Q: What is the target?

A: A DUF2188 domain-containing protein from Alphaproteobacteria, possibly just one domain of it.

Target sequence: MASKGQHVIPSGGKWIVRRAGSLRASNTCNTYAEALSKATTIARNQGSGIFVHGKDGRIVRHIPVSKGGSKSK

Q: Where does the binder sit, and what is its sequence?

A: It is an antibody Fv covering several target strands and a charged loop, K55 to I59. Its heavy chain (HC) and light chain (LC) are each numbered sequentially. All structures and binding changes here are computed predictions, not laboratory measurements.

Starting design: VH: EVQLQESGPSLVKPSQTLSLTCSVTGVSITRKAWNWIRKFPGNKFEYMGYINMIAFAYYNPSLKSRISFTRDTSKNQFYLKLNSVTTEDTATYYCAIISEGIWGAGTTVTVSS VL: DVVMTQSPVSLPVSLGDQASISCRSSQSLDDEENFYSLHWFLQKPGQSPKLLIYKVSNRASGVPDRFSGSGSGTDFTFKISRVEAEDLGVYFCFQTSHLPLTFGGGTKLEIK

Predicted structure:
């Protein structure tokens, strides 16, 4: 099964943020920090986690995120 | 035990499309990132890219206009297509889970008239 | 692309000798999240690559302790403390810190 949530993926010297299973265009960010920040905002709004991909395509980090309004991550 | 096996033609003519299959046993292809690597004559490895557990594909920019990866979860296989081949594409092609050090045996492809 | 330079290209040894192989990168391979790094594998004729060392200094499962790795930044070393006959072949470094992944040119370990 595809991992539900936001995926932060390195590509071409940049970073892609996309939802699992989505065919829609995703954000492209110049830095990892920017990508993680955008993924966090979307994940909070959707009550979903963040999956960070390594350079070989494996998931190297999973960050659970609480849905909206919470200051805790 | 996870095993990978490459298959496809050993000879392809210039301008044709090279199609290779990696057959996987021991784990579902939906669980890992699957890498393609080739080795040219002279001990030169080139990373071709990957297709992973969410079917996201990365392609080496040197190949991006010519290469595609797909997968078939029902057959537990993933695929490489390389368009418009030239003699410079002559190499041994490997599929791998690079992070785990698991490689197929490799399949040698010669591009020749 | 990050260029990986191995030296020497050929390393003749006697059995029981120590062997040392250098790998240098054109860019730092340091990774503040520690997800990415420099790795070493061996390929013997007609065989698949066999991972030996991952993330600079960690031995892969089943790899004898006579194999070791060290380094940081752009400069990395692979060592065999006492070469055995089964160690002969071509050794490669490769990096996973930058896309695309790139490989060294190989070092052939062979008998004098």
């Amino acid at each position: 099964m595809a991992s539900k949530g936001q995926h932060v993926i390195p590509s071409g010297g940049k970073w892609i943020v996309r939802r699992a299973g989505s065919l829609r265009a995703s954000n492209t960010c110049n830095t990892y920090a920017e990508a993680l920040s955008k993924a966090t905002t979307i994940a909070r709004n959707q009550g979903s986690g963040i999956f960070v991909h390594g350079k070989d395509g494996r998931i190297v980090r999973h960050i659970p995120v609480s849905k909206g309004g919470s200051k805790s991550k | 035990e996870v095993q990978l096996q490459e298959s496809g033609p050993s000879l392809v003519k210039p301008s044709q499309t090279l199609s290779l299959t990696c057959s996987v046993t021991g784990v579902s292809i939906t669980r890992k990132a699957w890498n393609w690597i080739r080795k040219f004559p002279g001990n030169k490895f080139e990373y071709m890219g990957y297709i992973n557990m969410i079917a996201f594909a990365y392609y080496n920019p040197s190949l991006k206009s010519r290469i595609s990866f797909t997968r078939d979860t029902s057959k537990n296989q993933f695929y490489l297509k390389l368009n418009s081949v030239t003699t410079e594409d002559t190499a041994t092609y490997y599929c791998a889970i690079i992070s785990e050090g698991i490689w197929g045996a490799g399949t040698t492809v010669t591009v020749s008239s | 692309d990050v260029v990986m330079t191995q030296s020497p290209v050929s390393l003749p040894v006697s059995l029981g000798d120590q062997a040392s192989i250098s790998c240098r990168s054109s860019q730092s391979l340091d990774d503040e999240e520690n997800f990415y790094s420099l790795h070493w594998f061996l390929q013997k004729p007609g065989q698949s690559p066999k991972l030996l060392i991952y993330k600079v200094s960690n031995r892969a499962s089943g790899v004898p302790d006579r194999f070791s790795g060290s380094g940081s930044g752009t400069d990395f070393t692979f060592k065999i403390s006492r070469v055995e006959a089964e160690d002969l072949g071509v050794y490669f470094c490769f990096q996973t810190s930058h896309l695309p992944l790139t490989f060294g040119g190989g070092t052939k370990l062979e008998i004098k």

Q: LC L99, in CDR-L3, rests against target P10 and K55. What does LC L99->E do?

A: It is predicted to boost binding and becomes the baseline. The glutamate packs on target S11 and K55 and hydrogen-bonds to the G12 backbone, which probably rewards a polar side chain. HC I54 also gains a backbone hydrogen bond to target R18.

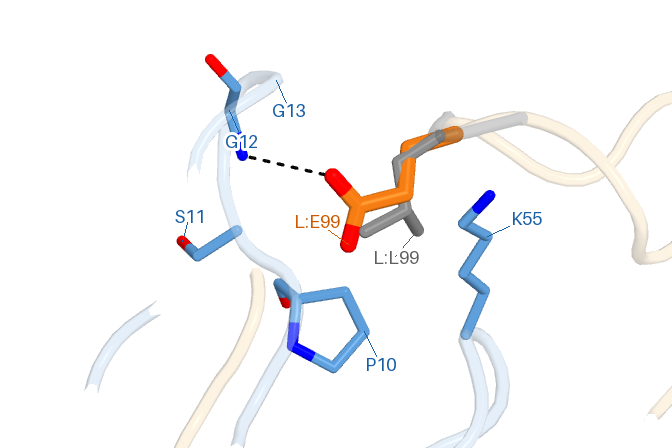
LC L99->E beside target P10, S11, G12 and K55, with the old side chain gray, the new one orange and the target blue. Here and below, any dashes link polar atoms that lie close in one sampled model; the text follows the consensus of the predictions, so the two can differ.

Q: LC E33, in CDR-L1, touches target Y32 and forms a salt bridge with R61, while LC H98 grazes target K55. What about LC E33->M + LC H98->E?

A: This design underperforms in silico. The methionine lies against target W15 and Y32, and LC E98 pairs with target K55, but the R61 bridge and LC E99's contact with target S11 disappear. Either edit could be responsible.

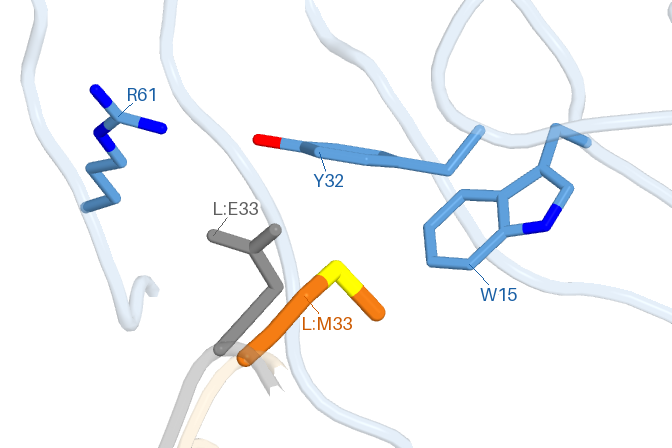
LC E33->M with target W15, Y32 and R61.

Q: LC E99 contacts target S11, G12 and K55. How does LC E99->K fare?

A: It is expected to reduce affinity sharply. The lysine hydrogen-bonds to the target P10 backbone but gives up S11 and G12. It also brings positive charge against target K55, so repulsion is a likely cause.

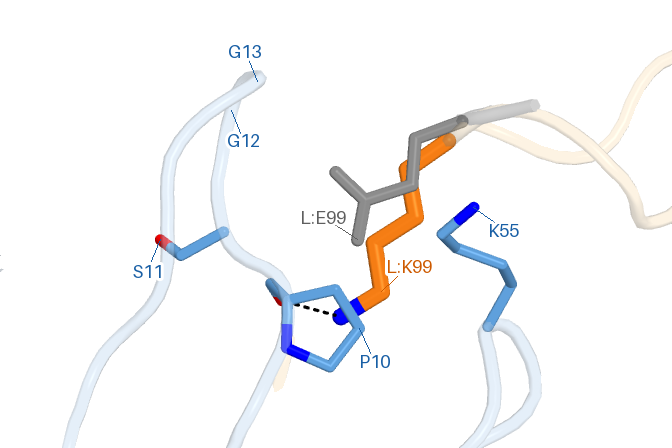
LC E99->K near target P10, S11, G12 and K55.

Q: HC A33 packs against target G57 and R58, HC N52 hydrogen-bonds to target H53 and the G57 backbone, and LC T96 brushes target K55. And HC A33->N + HC N52->S + LC T96->S?

A: The set is predicted to destabilize the complex greatly. HC N33 takes over both hydrogen bonds, HC S52 hardly reaches target I9, and LC S96 meets target D56. HC Y50 loses its hold on target D56 and G57, which may outweigh the relocated bonds.

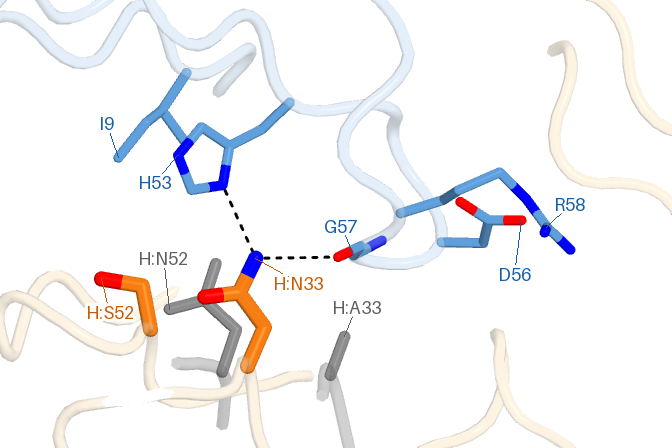
HC A33->N + HC N52->S with target I9, H53, G57 and R58.

Q: HC I54 contacts target H7, H53 and R18, HC I98 touches target D56, and the LC S97 backbone bonds to target K55. What follows from HC I54->Q + HC I98->Y + LC S97->D?

A: The design is predicted to bind far worse. No reliable placement emerges, so contacts cannot explain the loss or assign it to one edit.

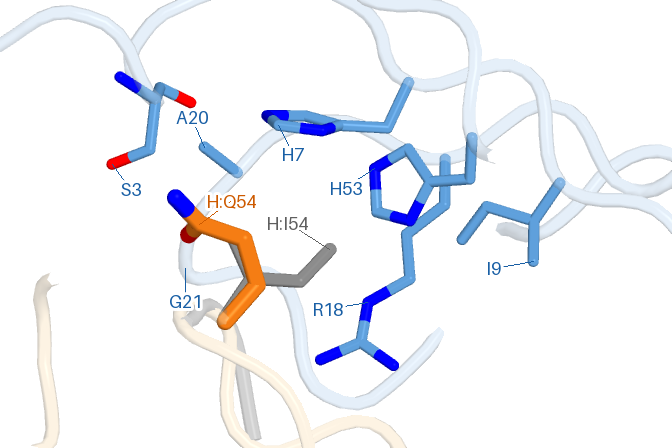
HC I54->Q overlaid on the earlier design's pose, near target H7, I9, R18 and H53.

Q: HC Y50 lies on target D56 and G57, LC F35 on target V52, V60 and R61, and LC Y36 hydrogen-bonds to target R58. What about HC Y50->S + LC F35->P + LC Y36->D?

A: A steep fall in affinity is expected, and the binding geometry becomes uncertain. Losing three aromatic rings at once plausibly removes too much packing.

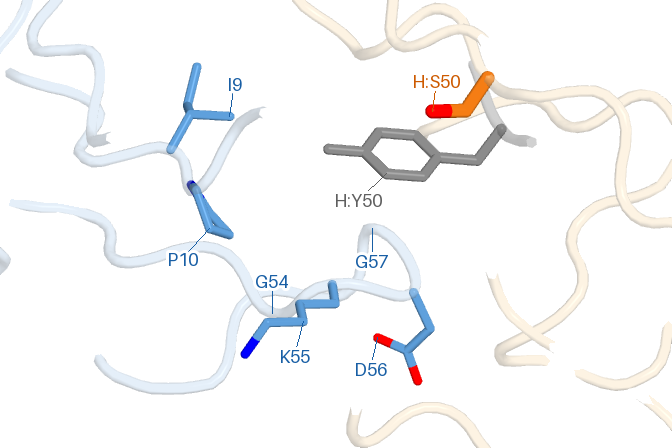
HC Y50->S with target K55, D56 and G57.

Q: HC N52 bonds to target H53 and G57, and HC S99 skims target D56 and R58. How does HC N52->Q + HC S99->G do?

A: It underperforms badly in silico. The glycine backbone bonds to target D56, but the glutamine makes only glancing contacts, and HC I54 loses target H53 and R18. The longer amide may fit this pose poorly, though the glycine could share the blame.

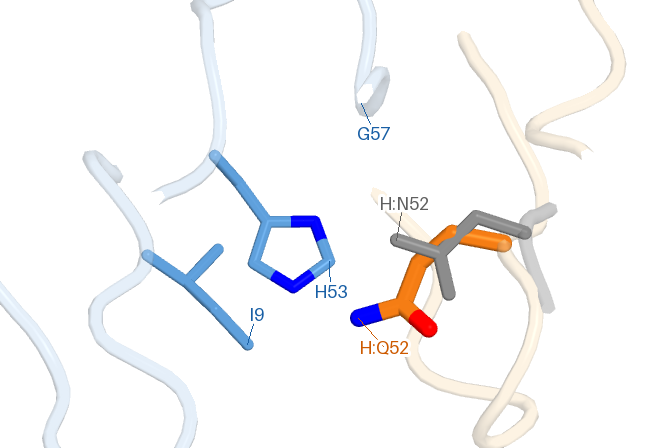
HC N52->Q with target I9, H53 and G57.

Q: HC Y50 covers target D56 and G57, LC E33 meets target Y32 and R61, and LC L101 touches target K55. What comes of HC Y50->M + LC E33->T + LC L101->Y?

A: These edits are predicted to diminish binding severely, leaving no trustworthy pose. Both designs replacing HC Y50 suggest its ring matters, but neither isolates it.

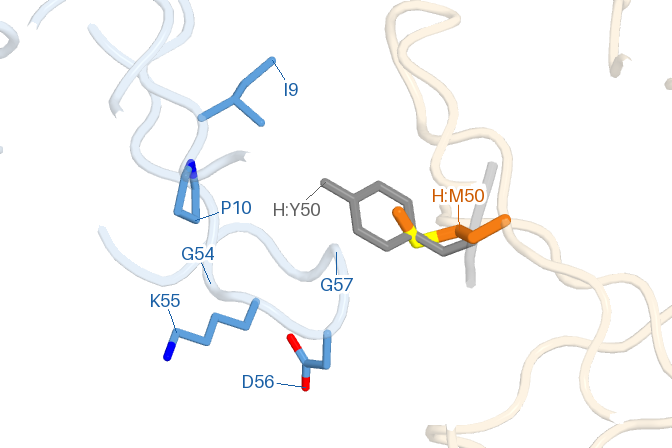
HC Y50->M with target K55, D56 and G57.

Q: LC E33 still touches target Y32 and pairs with R61. What does LC E33->Y do alone?

A: Predicted binding is about unchanged, so the baseline stays. The tyrosine keeps the target Y32 contact without the salt bridge, suggesting that bridge is replaceable.

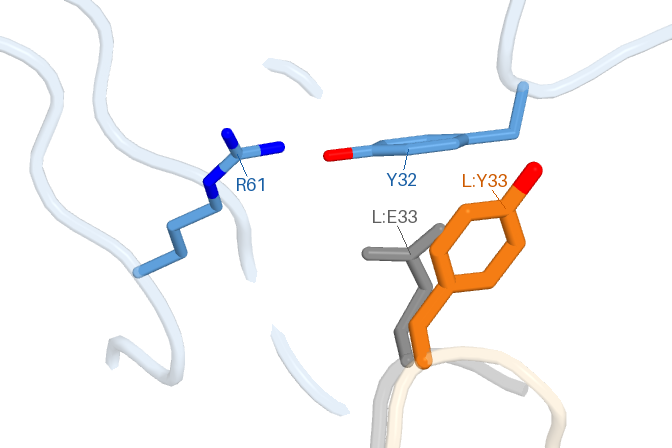
LC E33->Y with target Y32 and R61.

Q: LC E33 has those same partners, while HC A57 and LC S37 have no consistent ones. What about HC A57->V + LC E33->Y + LC S37->E?

A: The combination is expected to enhance affinity, and all three edits enter the baseline. The tyrosine now packs against target W15, V52, G54 and V60 and bonds to the H53 backbone. LC E37 forms a salt bridge with target R58, while LC E32 gains one with target K55 and touches W15 and Y32. HC V57 still has no steady partner. Since the tyrosine alone was neutral, the gain seems to need at least one companion edit, perhaps through a reseated CDR-L1.

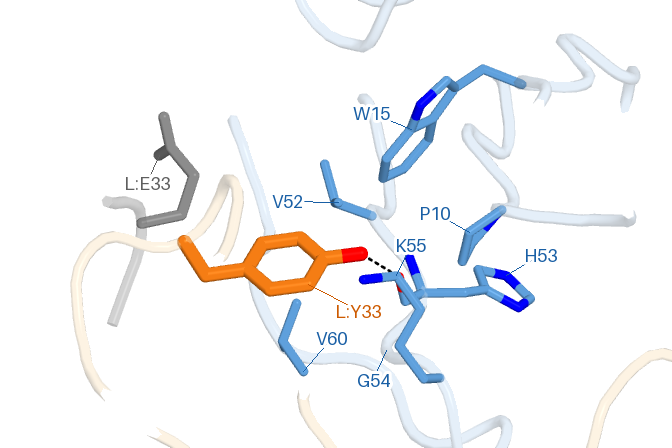
LC E33->Y among target W15, V52, H53, G54 and V60.

Q: HC T30, in CDR-H1, makes no lasting contact. And HC T30->V?

A: It performs much like the baseline in silico and is not kept. The valine only brushes target M1, probably too peripheral a contact to matter.

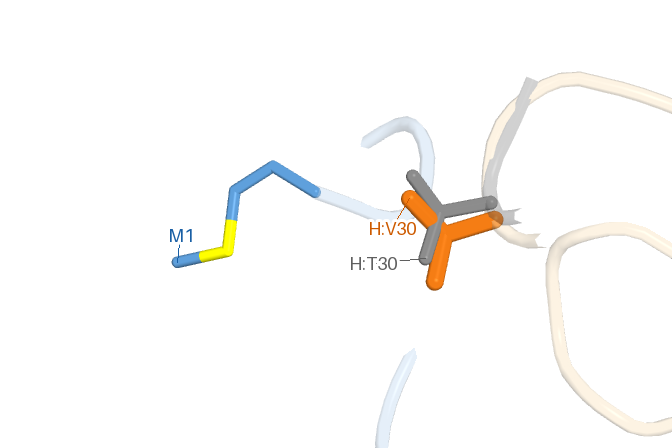
HC T30->V near target M1.

Q: HC M53, in CDR-H2, packs against target R58 and I59. What does HC M53->E do?

A: Expected affinity holds level, and the baseline stands. The glutamate retains target I59 but forms no salt bridge with R58, so its charge apparently adds little.

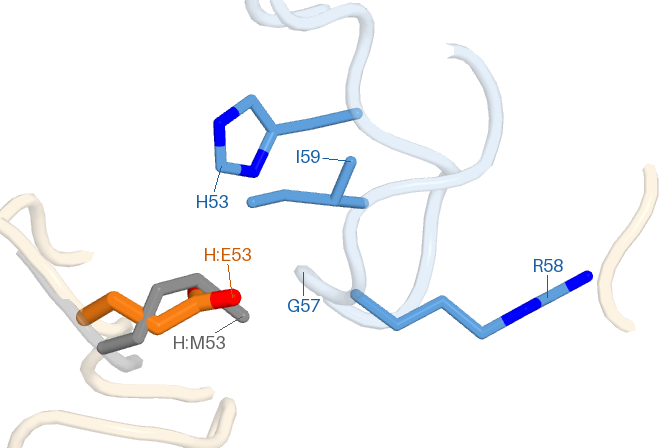
HC M53->E with target R58 and I59.

Q: With HC M53 still on target R58 and I59, how does HC M53->V compare?

A: Predicted stability hardly moves, and the edit is dropped. The valine only skims target A2, H7, H53 and I59, and HC N52 loses both hydrogen bonds. Position 53 looks tolerant, and those bonds seem dispensable in this baseline.

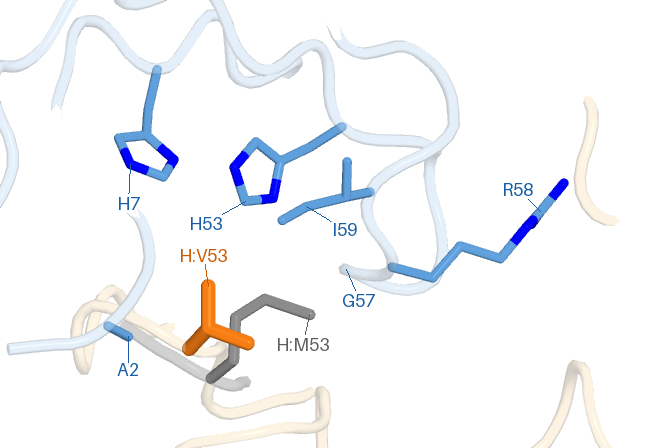
HC M53->V with target A2, H7, H53 and I59.

Q: HC M53 has the same contacts, and LC D30 has no steady ones. What about HC M53->E + LC D30->L?

A: The pair is predicted to stabilize the complex and becomes the baseline. HC E53 touches target I59, HC N52's bonds vanish, and the leucine finds no stable partner. Because the glutamate alone was neutral, the leucine appears to make the difference, alone or in combination. The contacts do not show why.

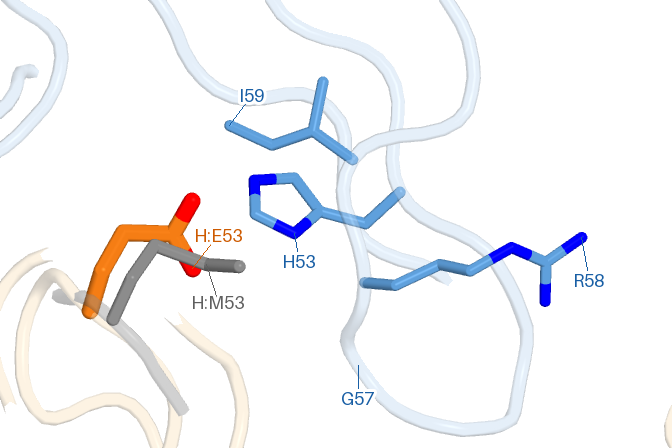
HC M53->E beside target H53, G57, R58 and I59.

Q: HC S99 packs on target R58, and LC E99 contacts target S11, G12 and K55. What happens with HC S99->Y + LC E99->W?

A: The design is predicted to bind much worse. The tyrosine stays on target R58, while the tryptophan meets P10 and K55, losing S11 and the G12 bond. That fits a preference for glutamate here, although the tyrosine may also hurt.

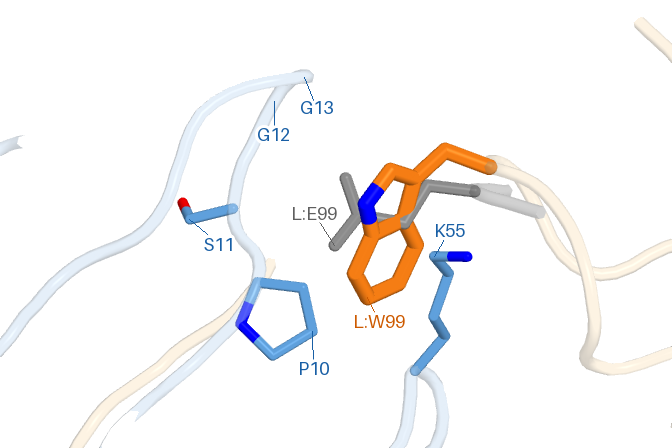
LC E99->W with target P10, S11, G12 and K55.

Q: Which design is best overall?

A: The one carrying HC M53->E + HC A57->V + LC D30->L + LC E33->Y + LC S37->E + LC L99->E. It is predicted to bind far better than the start, with a confidently modelled interface.

Final design: VH: EVQLQESGPSLVKPSQTLSLTCSVTGVSITRKAWNWIRKFPGNKFEYMGYINEIAFVYYNPSLKSRISFTRDTSKNQFYLKLNSVTTEDTATYYCAIISEGIWGAGTTVTVSS VL: DVVMTQSPVSLPVSLGDQASISCRSSQSLLDEYNFYELHWFLQKPGQSPKLLIYKVSNRASGVPDRFSGSGSGTDFTFKISRVEAEDLGVYFCFQTSHEPLTFGGGTKLEIK

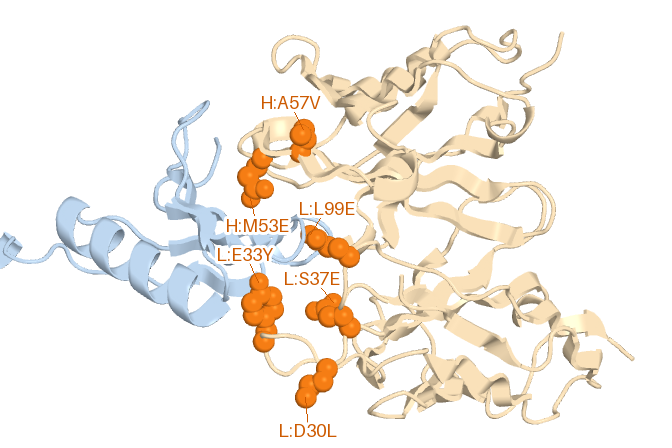
The whole final complex, with the target pale blue, the binder pale orange and side chains that differ from the start as orange spheres.

Q: What does this target want from a binder?

A: The predictions favor acidic side chains around its basic loop: LC E99 by target G12 and K55, the best-supported choice, plus LC E32 at target K55 and LC E37 at target R58. In that setting they favor an aromatic LC Y33 against target W15, Y32, V52 and V60.

The favored design also keeps HC Y50 over target D56 and G57, and hydrophobic HC I54 and HC F56 against the target strand residues H7, I9, I16 and R18. HC positions 30 and 53 appear permissive.

The predictions argue most clearly against lysine at LC 99. Tryptophan there, stripping out interface aromatics and replacing HC N52 also look risky, though that evidence comes only from combined edits.